The target was an AIG2-like gamma-glutamyl cyclotransferase from Leeuwenhoekiella.

Target sequence: METDSPNQIAVFSYGTLQDPEVQKELYNRVLEGQPDRLSGYILERINLLDSSFNYIAYPIAKPTGNPQDSVEGVVFYLSEHELKFTDTYESEAYERVLIKLDSGIEAIVYQTPIR

Starting nanobody, numbered sequentially along the chain: QLQLVESGGGLVQAGGSMRLSCAASRNIEYDLVGWHRQAPGKQRELVAKILNDVTAYADSVKGRFTISRDNTKNTVYLQMNSLKVEDTAVYYCAAFDLGTRSAYWGQGTQVTVSS

The two are predicted to dock like this:
């Protein structure tokens, strides 16, 4: 598929993007990842209705401002083209932000929208 | 759940064009839909995929094939131009339901490109 772009964009995943089956469908490859942590966040559950009228529960990161809160996850590196598929996959329920992880890596995180 | 029916295959001269259709039993706008092909003696390979408005193509078909969709007909198309003998294969439509993590496959349609 798309093999000519550098894989430079860090994305922090705490959910289904870690699943190799999802990775194969979105990216046509299995990703290598680096464990990392995002302080000041907690995981909540969000129920999303799919087109078959089934609710499926997904984790969603919510900022709390409390440095004792944290979310564990994995950093993956994607091409710009792969990120377009990722944005569509994460849907309207999530907001994309760029944030610094505990390691110092700046990564894209899909979090609760600020309302 | 989801049923997919391919049509449009057949015999075509090299250099010719053909359009395949994949009719779905429900709206698939937010499913990851792909065209795959399997030539005799080869493994099945992804040819093109679409998620919402984002598309990707195998290098071997870039510039010759176009994936598109018509959501009013729940149908995804593969327009194949400048066909080569190497494009001879059974073409399968597949959809990945992002909500259930389920994959659905059509029965396939034969495309034969003669020199």
């Amino acid at each position: 598929m798309e093999t000519d772009s550098p894989n430079q964009i860090a994305v922090f995943s705490y959910g289904t993007l870690q699943d190799p089956e999802v990775q194969k469908e979105l990216y046509n490859r299995v990703l290598e990842g680096q464990p990392d942590r995002l302080s000041g966040y907690i995981l909540e559950r969000i129920n999303l209705l799919d087109s078959s009228f089934n609710y499926i529960a997904y984790p969603i990161a919510k900022p709390t401002g409390n440095p004792q809160d944290s979310v564990e996850g994995v950093v993956f590196y994607l091409s710009e083209h792969e990120l377009k598929f990722t944005d569509t996959y994460e849907s309207e329920a999530y907001e994309r932000v760029l944030i610094k992880l505990d390691s110092g890596i700046e990564a894209i995180v899909y979090q609760t929208p600020i309302r | 759940q989801l049923q997919l029916v391919e049509s449009g295959g057949g015999l075509v001269q090299a250099g010719g064009s053909m359009r395949l259709s994949c009719a779905a039993s429900r709206n698939i706008e937010y499913d990851l839909v792909g065209w795959h092909r399997q030539a005799p003696g080869k493994q099945r390979e992804l040819v093109a995929k679409i998620l919402n408005d984002v598309t990707a193509y195998a290098d071997s078909v870039k510039g010759r094939f176009t994936i598109s969709r018509d959501n009013t007909k729940n149908t995804v198309y593969l327009q194949m131009n400048s066909l080569k003998v190497e494009d001879t294969a059974v073409y399968y439509c597949a959809a990945f339901d992002l909500g259930t993590r389920s994959a659905y496959w059509g029965q396939g349609t034969q495309v034969t490109v003669s020199s």

All structures and binding effects described here were computed rather than measured.

The first variant made the change R26→Q in the binder's CDR1, where the arginine grazed target S51 and S52. Predicted affinity stayed level with the starting design, which remained the running best. The glutamine found no lasting partner, so the arginine had probably contributed little. Elsewhere, binder L98 picked up target L26, and framework L46 lost target M1.

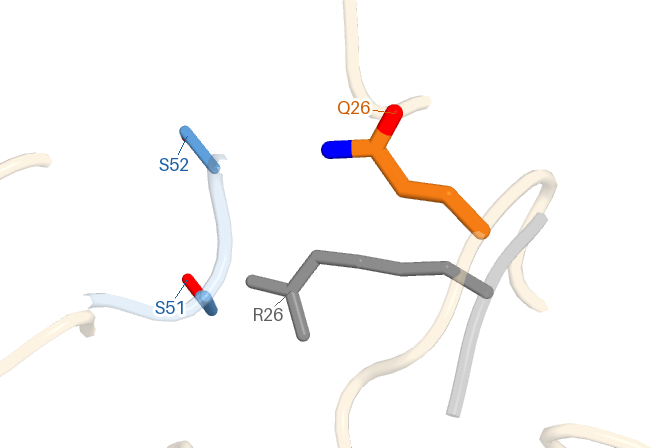
R26→Q beside target S51 and S52, with the old side chain gray, the new one orange and target residues blue. Only one of the repeated predictions is pictured each time, with dashes for its possible hydrogen bonds; a bond that most other predictions lack is treated as absent in the text.

In CDR2, A56→V enlarged an alanine that sat against target M1 and F85. The computed outcome was a steep decline in binding. The valine variant could not be placed reliably on the target, which suggested that this spot had too little room for a branched side chain.

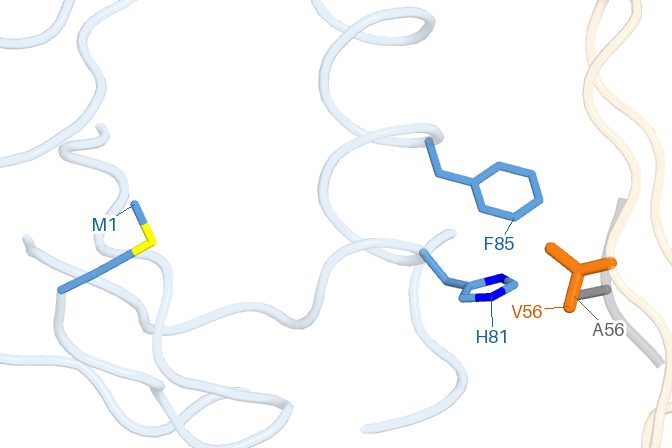
A56→V with target M1, H81 and F85.

A56→G removed the same alanine's methyl group from beside target M1 and F85. Binding was expected to be essentially unaltered, and the alanine was kept. Glycine only brushed target H81 and F85, so the methyl's packing appeared dispensable.

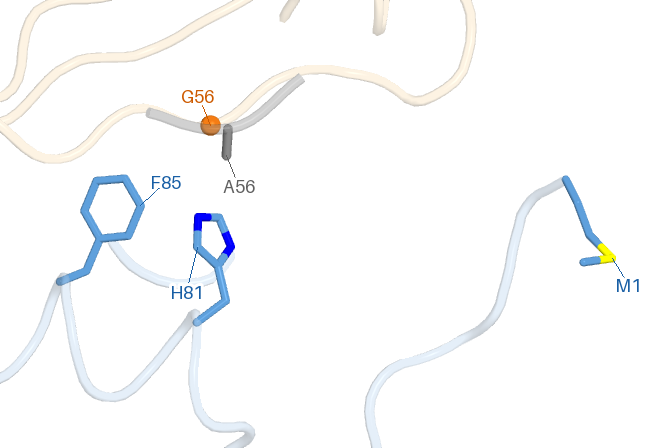
A56→G with target M1, H81 and F85.

A56→I offered target M1 and F85 a larger hydrophobic group in place of the alanine. In the prediction, this strongly disfavored complex formation. No dependable binding geometry emerged. Isoleucine, like valine, branches right next to the backbone, where bulk is hard to move aside, and it probably crowded the target.

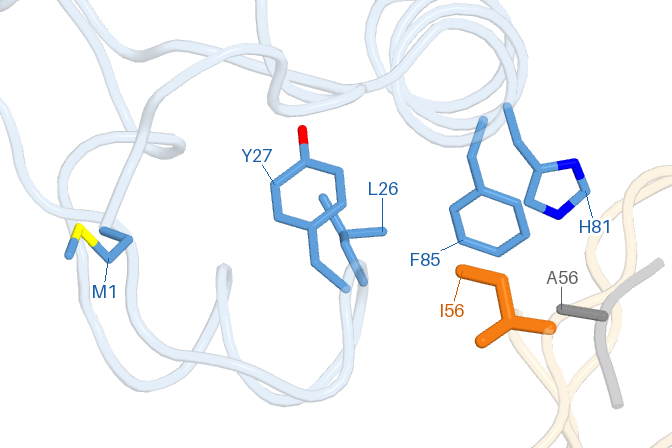
A56→I among target M1, L26, Y27, H81 and F85.

T55→L and A56→M came together, at a threonine whose backbone hydrogen-bonded to target H81 and the alanine lying on target M1 and F85. The modelled grip loosened. With the binder's placement uncertain, neither change could be blamed alone. The loss was milder than with valine or isoleucine, perhaps because unbranched methionine bends more easily in a tight space.

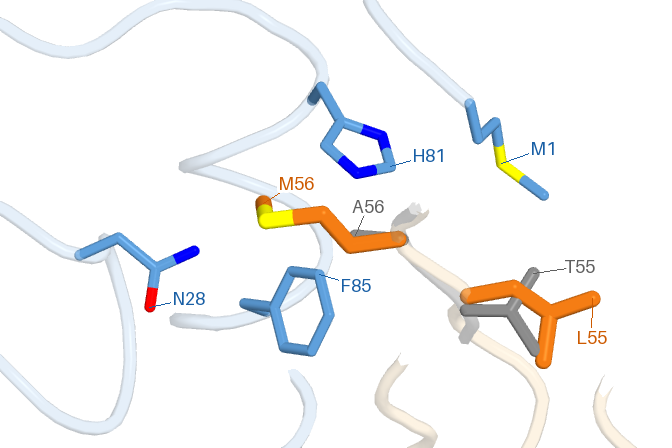
T55→L and A56→M with target M1, N28, H81 and F85.

Back in CDR1, R26→S shortened the arginine that skimmed target S51 and S52. This basically left predicted binding as it was, and the starting design stood. Serine held no steady contact, while binder L98 again reached target L26. As with glutamine, neither the arginine's length nor its charge seemed necessary.

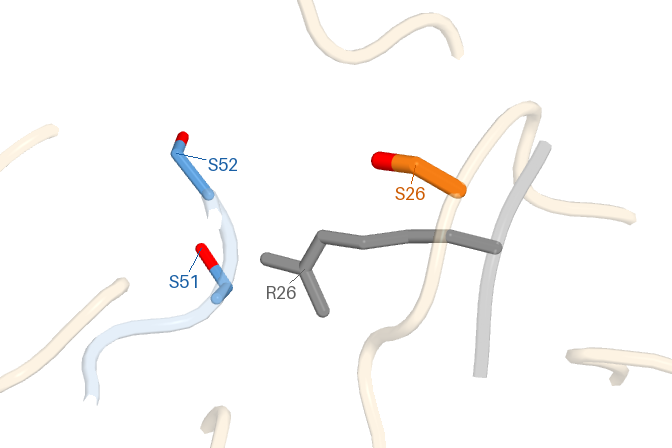
R26→S near target S51 and S52.

In CDR3, F96→R put a positive charge where a phenyl ring had rested on target E25. The variant showed a large loss in predicted affinity, and no convincing complex formed in the model. An arginine might pair with a glutamate, but glutamate also has a hydrocarbon stem, and the ring's packing there probably mattered more.

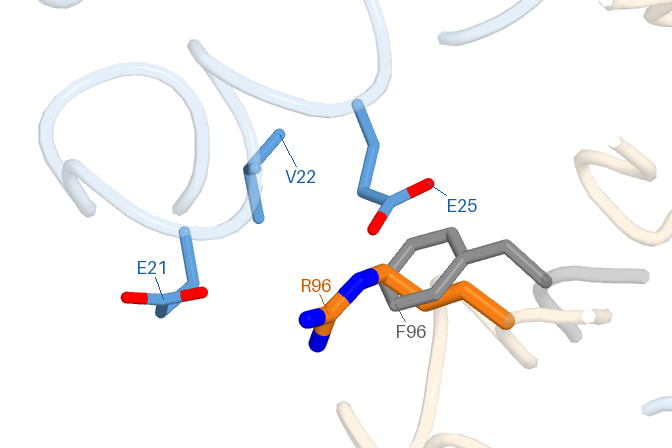
F96→R with target E21, V22 and E25.

L98→H replaced the CDR3 leucine that leaned on target Y89. The result was a sharp decline in computed binding. There was no trustworthy structure to inspect, but a polar imidazole was plausibly a poor match for a hydrophobic patch.

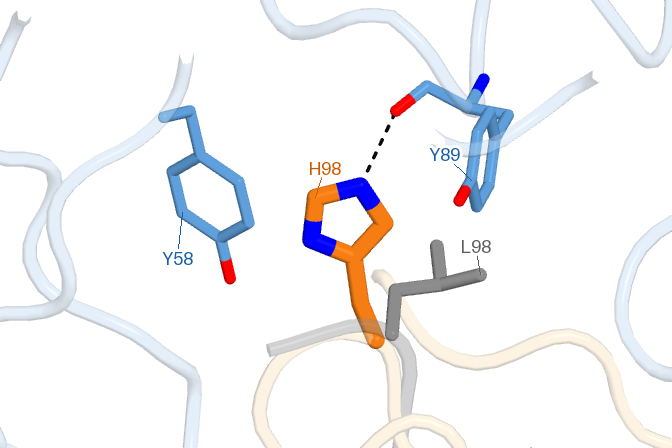
L98→H with target Y58 and Y89.

Further along CDR3, T100→W replaced a threonine in marginal contact with target D50. The model expected diminished binding and did not settle on an orientation for the binder. The indole may have been too bulky for this polar edge, though there were no reliable contacts to confirm that.

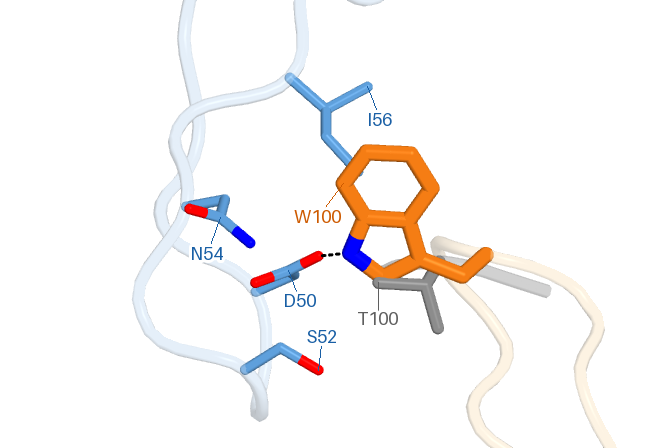
T100→W near target D50, S52, N54 and I56.

L98→W put a large aromatic group in place of the leucine on target Y89. This was predicted to favor complex formation strongly, and the variant became the running best. The tryptophan kept Y89 and spread across target V22, E25 and L26, while binder D97 gained a hydrogen bond to target S52. Leucine had apparently underfilled a largely hydrophobic site between these helical residues.

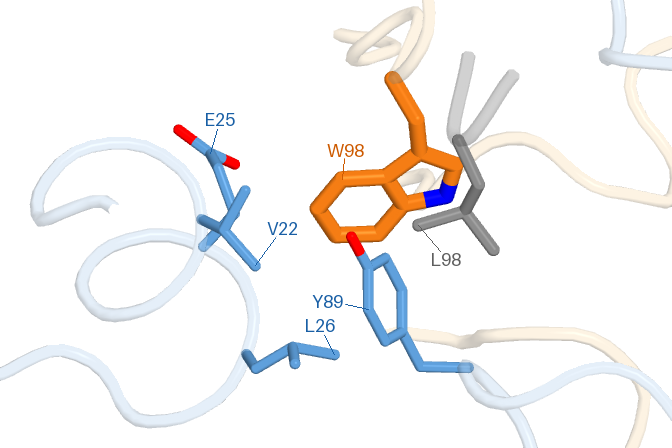
L98→W with target V22, E25, L26 and Y89.

With W98 carried forward, V54→D altered a CDR2 valine nestled against target K84 and F85. The predicted grip loosened greatly, leaving no well-defined complex. Any attraction to the lysine was probably outweighed by lost nonpolar packing and the cost of stripping water from a carboxylate beside F85.

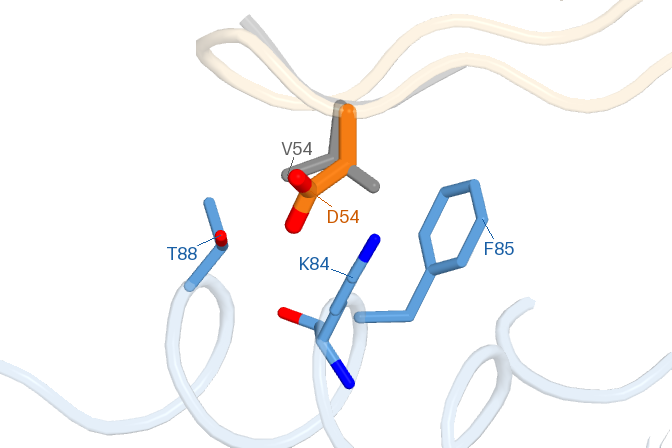
V54→D overlaid on the earlier design's pose, with target K84, F85 and T88.

Y57→F removed the hydroxyl from a CDR2 tyrosine that just reached target M1. Computed binding stayed about where it was, and the change was not kept. The phenylalanine made only glancing contact with target E2, so the hydroxyl seemed to do little for this interface.

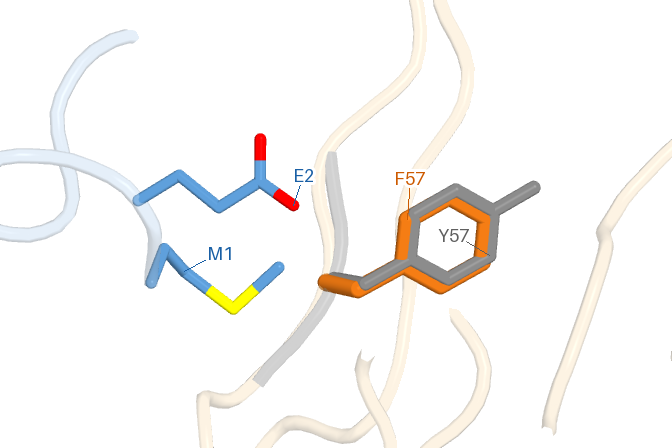
Y57→F beside target M1 and E2.

W98→F trimmed the ring system covering target V22, E25, L26 and Y89. The binder showed a gain in predicted affinity and took over as the running best. Phenylalanine retained all four partners, and binder R101 now lay against target E21. The smaller ring may have filled the site while letting the rest of CDR3 seat more comfortably.

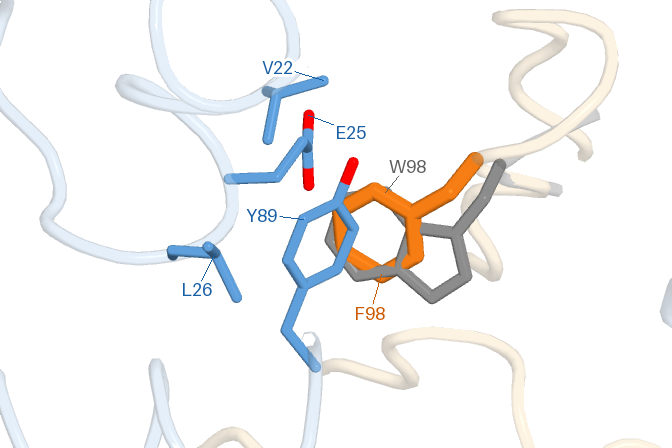
W98→F with target V22, E25, L26 and Y89.

F96→R was then tried alongside F98, again replacing the ring on target E25. The predicted outcome was a severe decline in binding. Once more the binder could not be positioned with confidence, which suggested that better packing at position 98 could not make up for an arginine at 96.

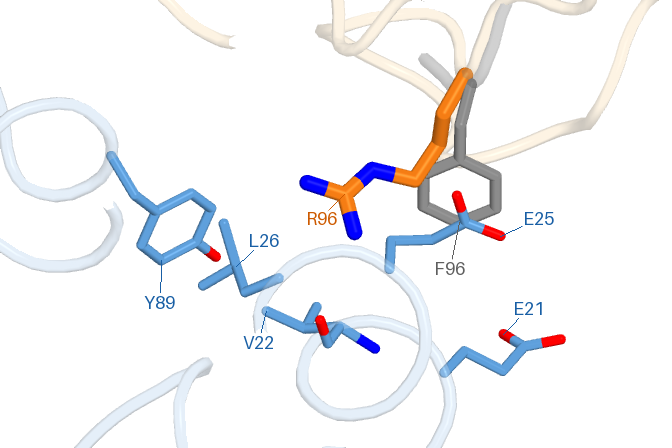
F96→R overlaid on the earlier design's pose, with target E21, V22, E25, L26 and Y89.

F96→L and F98→I together made both rings aliphatic, the first having touched target E25 and the second target V22, E25, L26 and Y89. Binding was expected to be greatly diminished, and no credible arrangement of the complex was found. Hydrophobicity alone seemed insufficient for this pair, although the separate cost of each change could not be told.

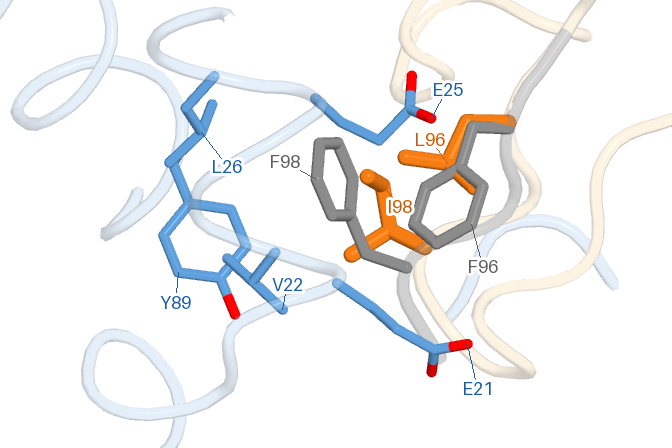
F96→L and F98→I overlaid on the earlier design's pose, with target E21, V22, E25, L26 and Y89.

In CDR1, Y30→W enlarged a tyrosine that lightly touched target S51. Modelled complex formation seemed unaffected, so the running best stayed as it was. The tryptophan merely grazed target S51 and T88, while binder K49 gained packing against target M1 and binder L32 lost it against target L26. The larger ring apparently found little to bury itself against.

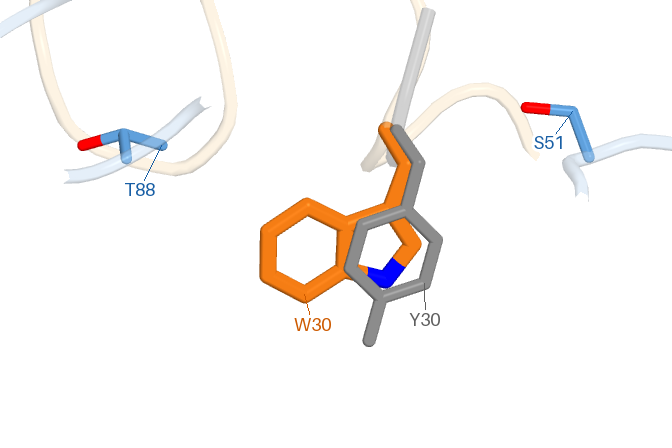
Y30→W near target S51 and T88.

Y30→K was paired with N52→G, changing the CDR1 tyrosine that brushed target S51 and a CDR2 asparagine that brushed target T88. Together they boosted predicted binding, and both were kept. The lysine hydrogen-bonded to the backbone of target L49, while the glycine stayed in faint contact with T88. The new bond may have helped, as may glycine's freedom to relax the loop, but neither change was tested alone.

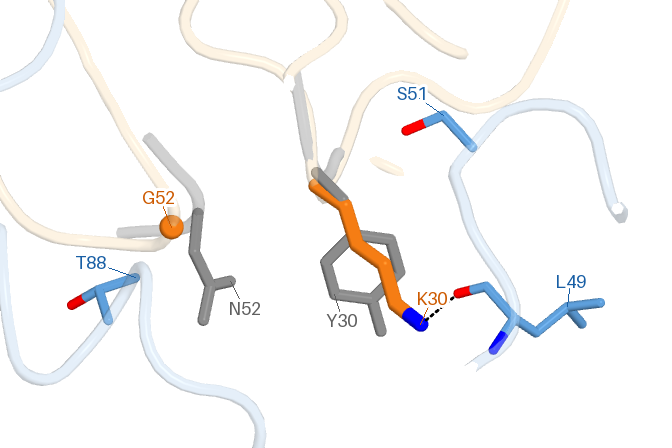
Y30→K and N52→G with target L49, S51 and T88.

That variant was the best overall. It differed from the start by Y30→K, N52→G and L98→F, had a confidently modelled interface, and was predicted to bind far better.

Final sequence: QLQLVESGGGLVQAGGSMRLSCAASRNIEKDLVGWHRQAPGKQRELVAKILGDVTAYADSVKGRFTISRDNTKNTVYLQMNSLKVEDTAVYYCAAFDFGTRSAYWGQGTQVTVSS

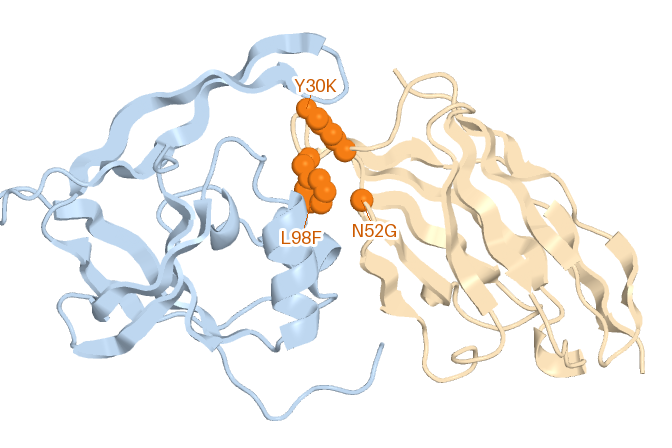
The whole final complex, with the target pale blue, the binder pale orange and side chains that differ from the start as orange spheres.

The predictions favored, above all, a hydrophobic aromatic ring at binder position 98 to cover target V22, E25, L26 and Y89, with phenylalanine ahead of tryptophan and both well ahead of leucine. They also favored keeping binder F96 on target E25, nonpolar V54 on target K84 and F85, and a small residue, alanine or glycine, at position 56 beside target F85. Lysine at 30 and glycine at 52 were favored as a pair.

Other contacts in the final model were never probed individually. Binder K49 hydrogen-bonded to target N28 and the backbone of E25 and L26, binder L51 lay across target F85, T88 and Y89, and binder R101 formed a salt bridge with target D19. Binder positions 26 and 57 tolerated the changes tried. The predictions argued against valine or isoleucine at 56, aspartate at 54, arginine at 96, histidine at 98, tryptophan at 100, and giving up both rings at 96 and 98. At 54 and 96, they preferred nonpolar packing even when a charged target residue offered an apparent partner.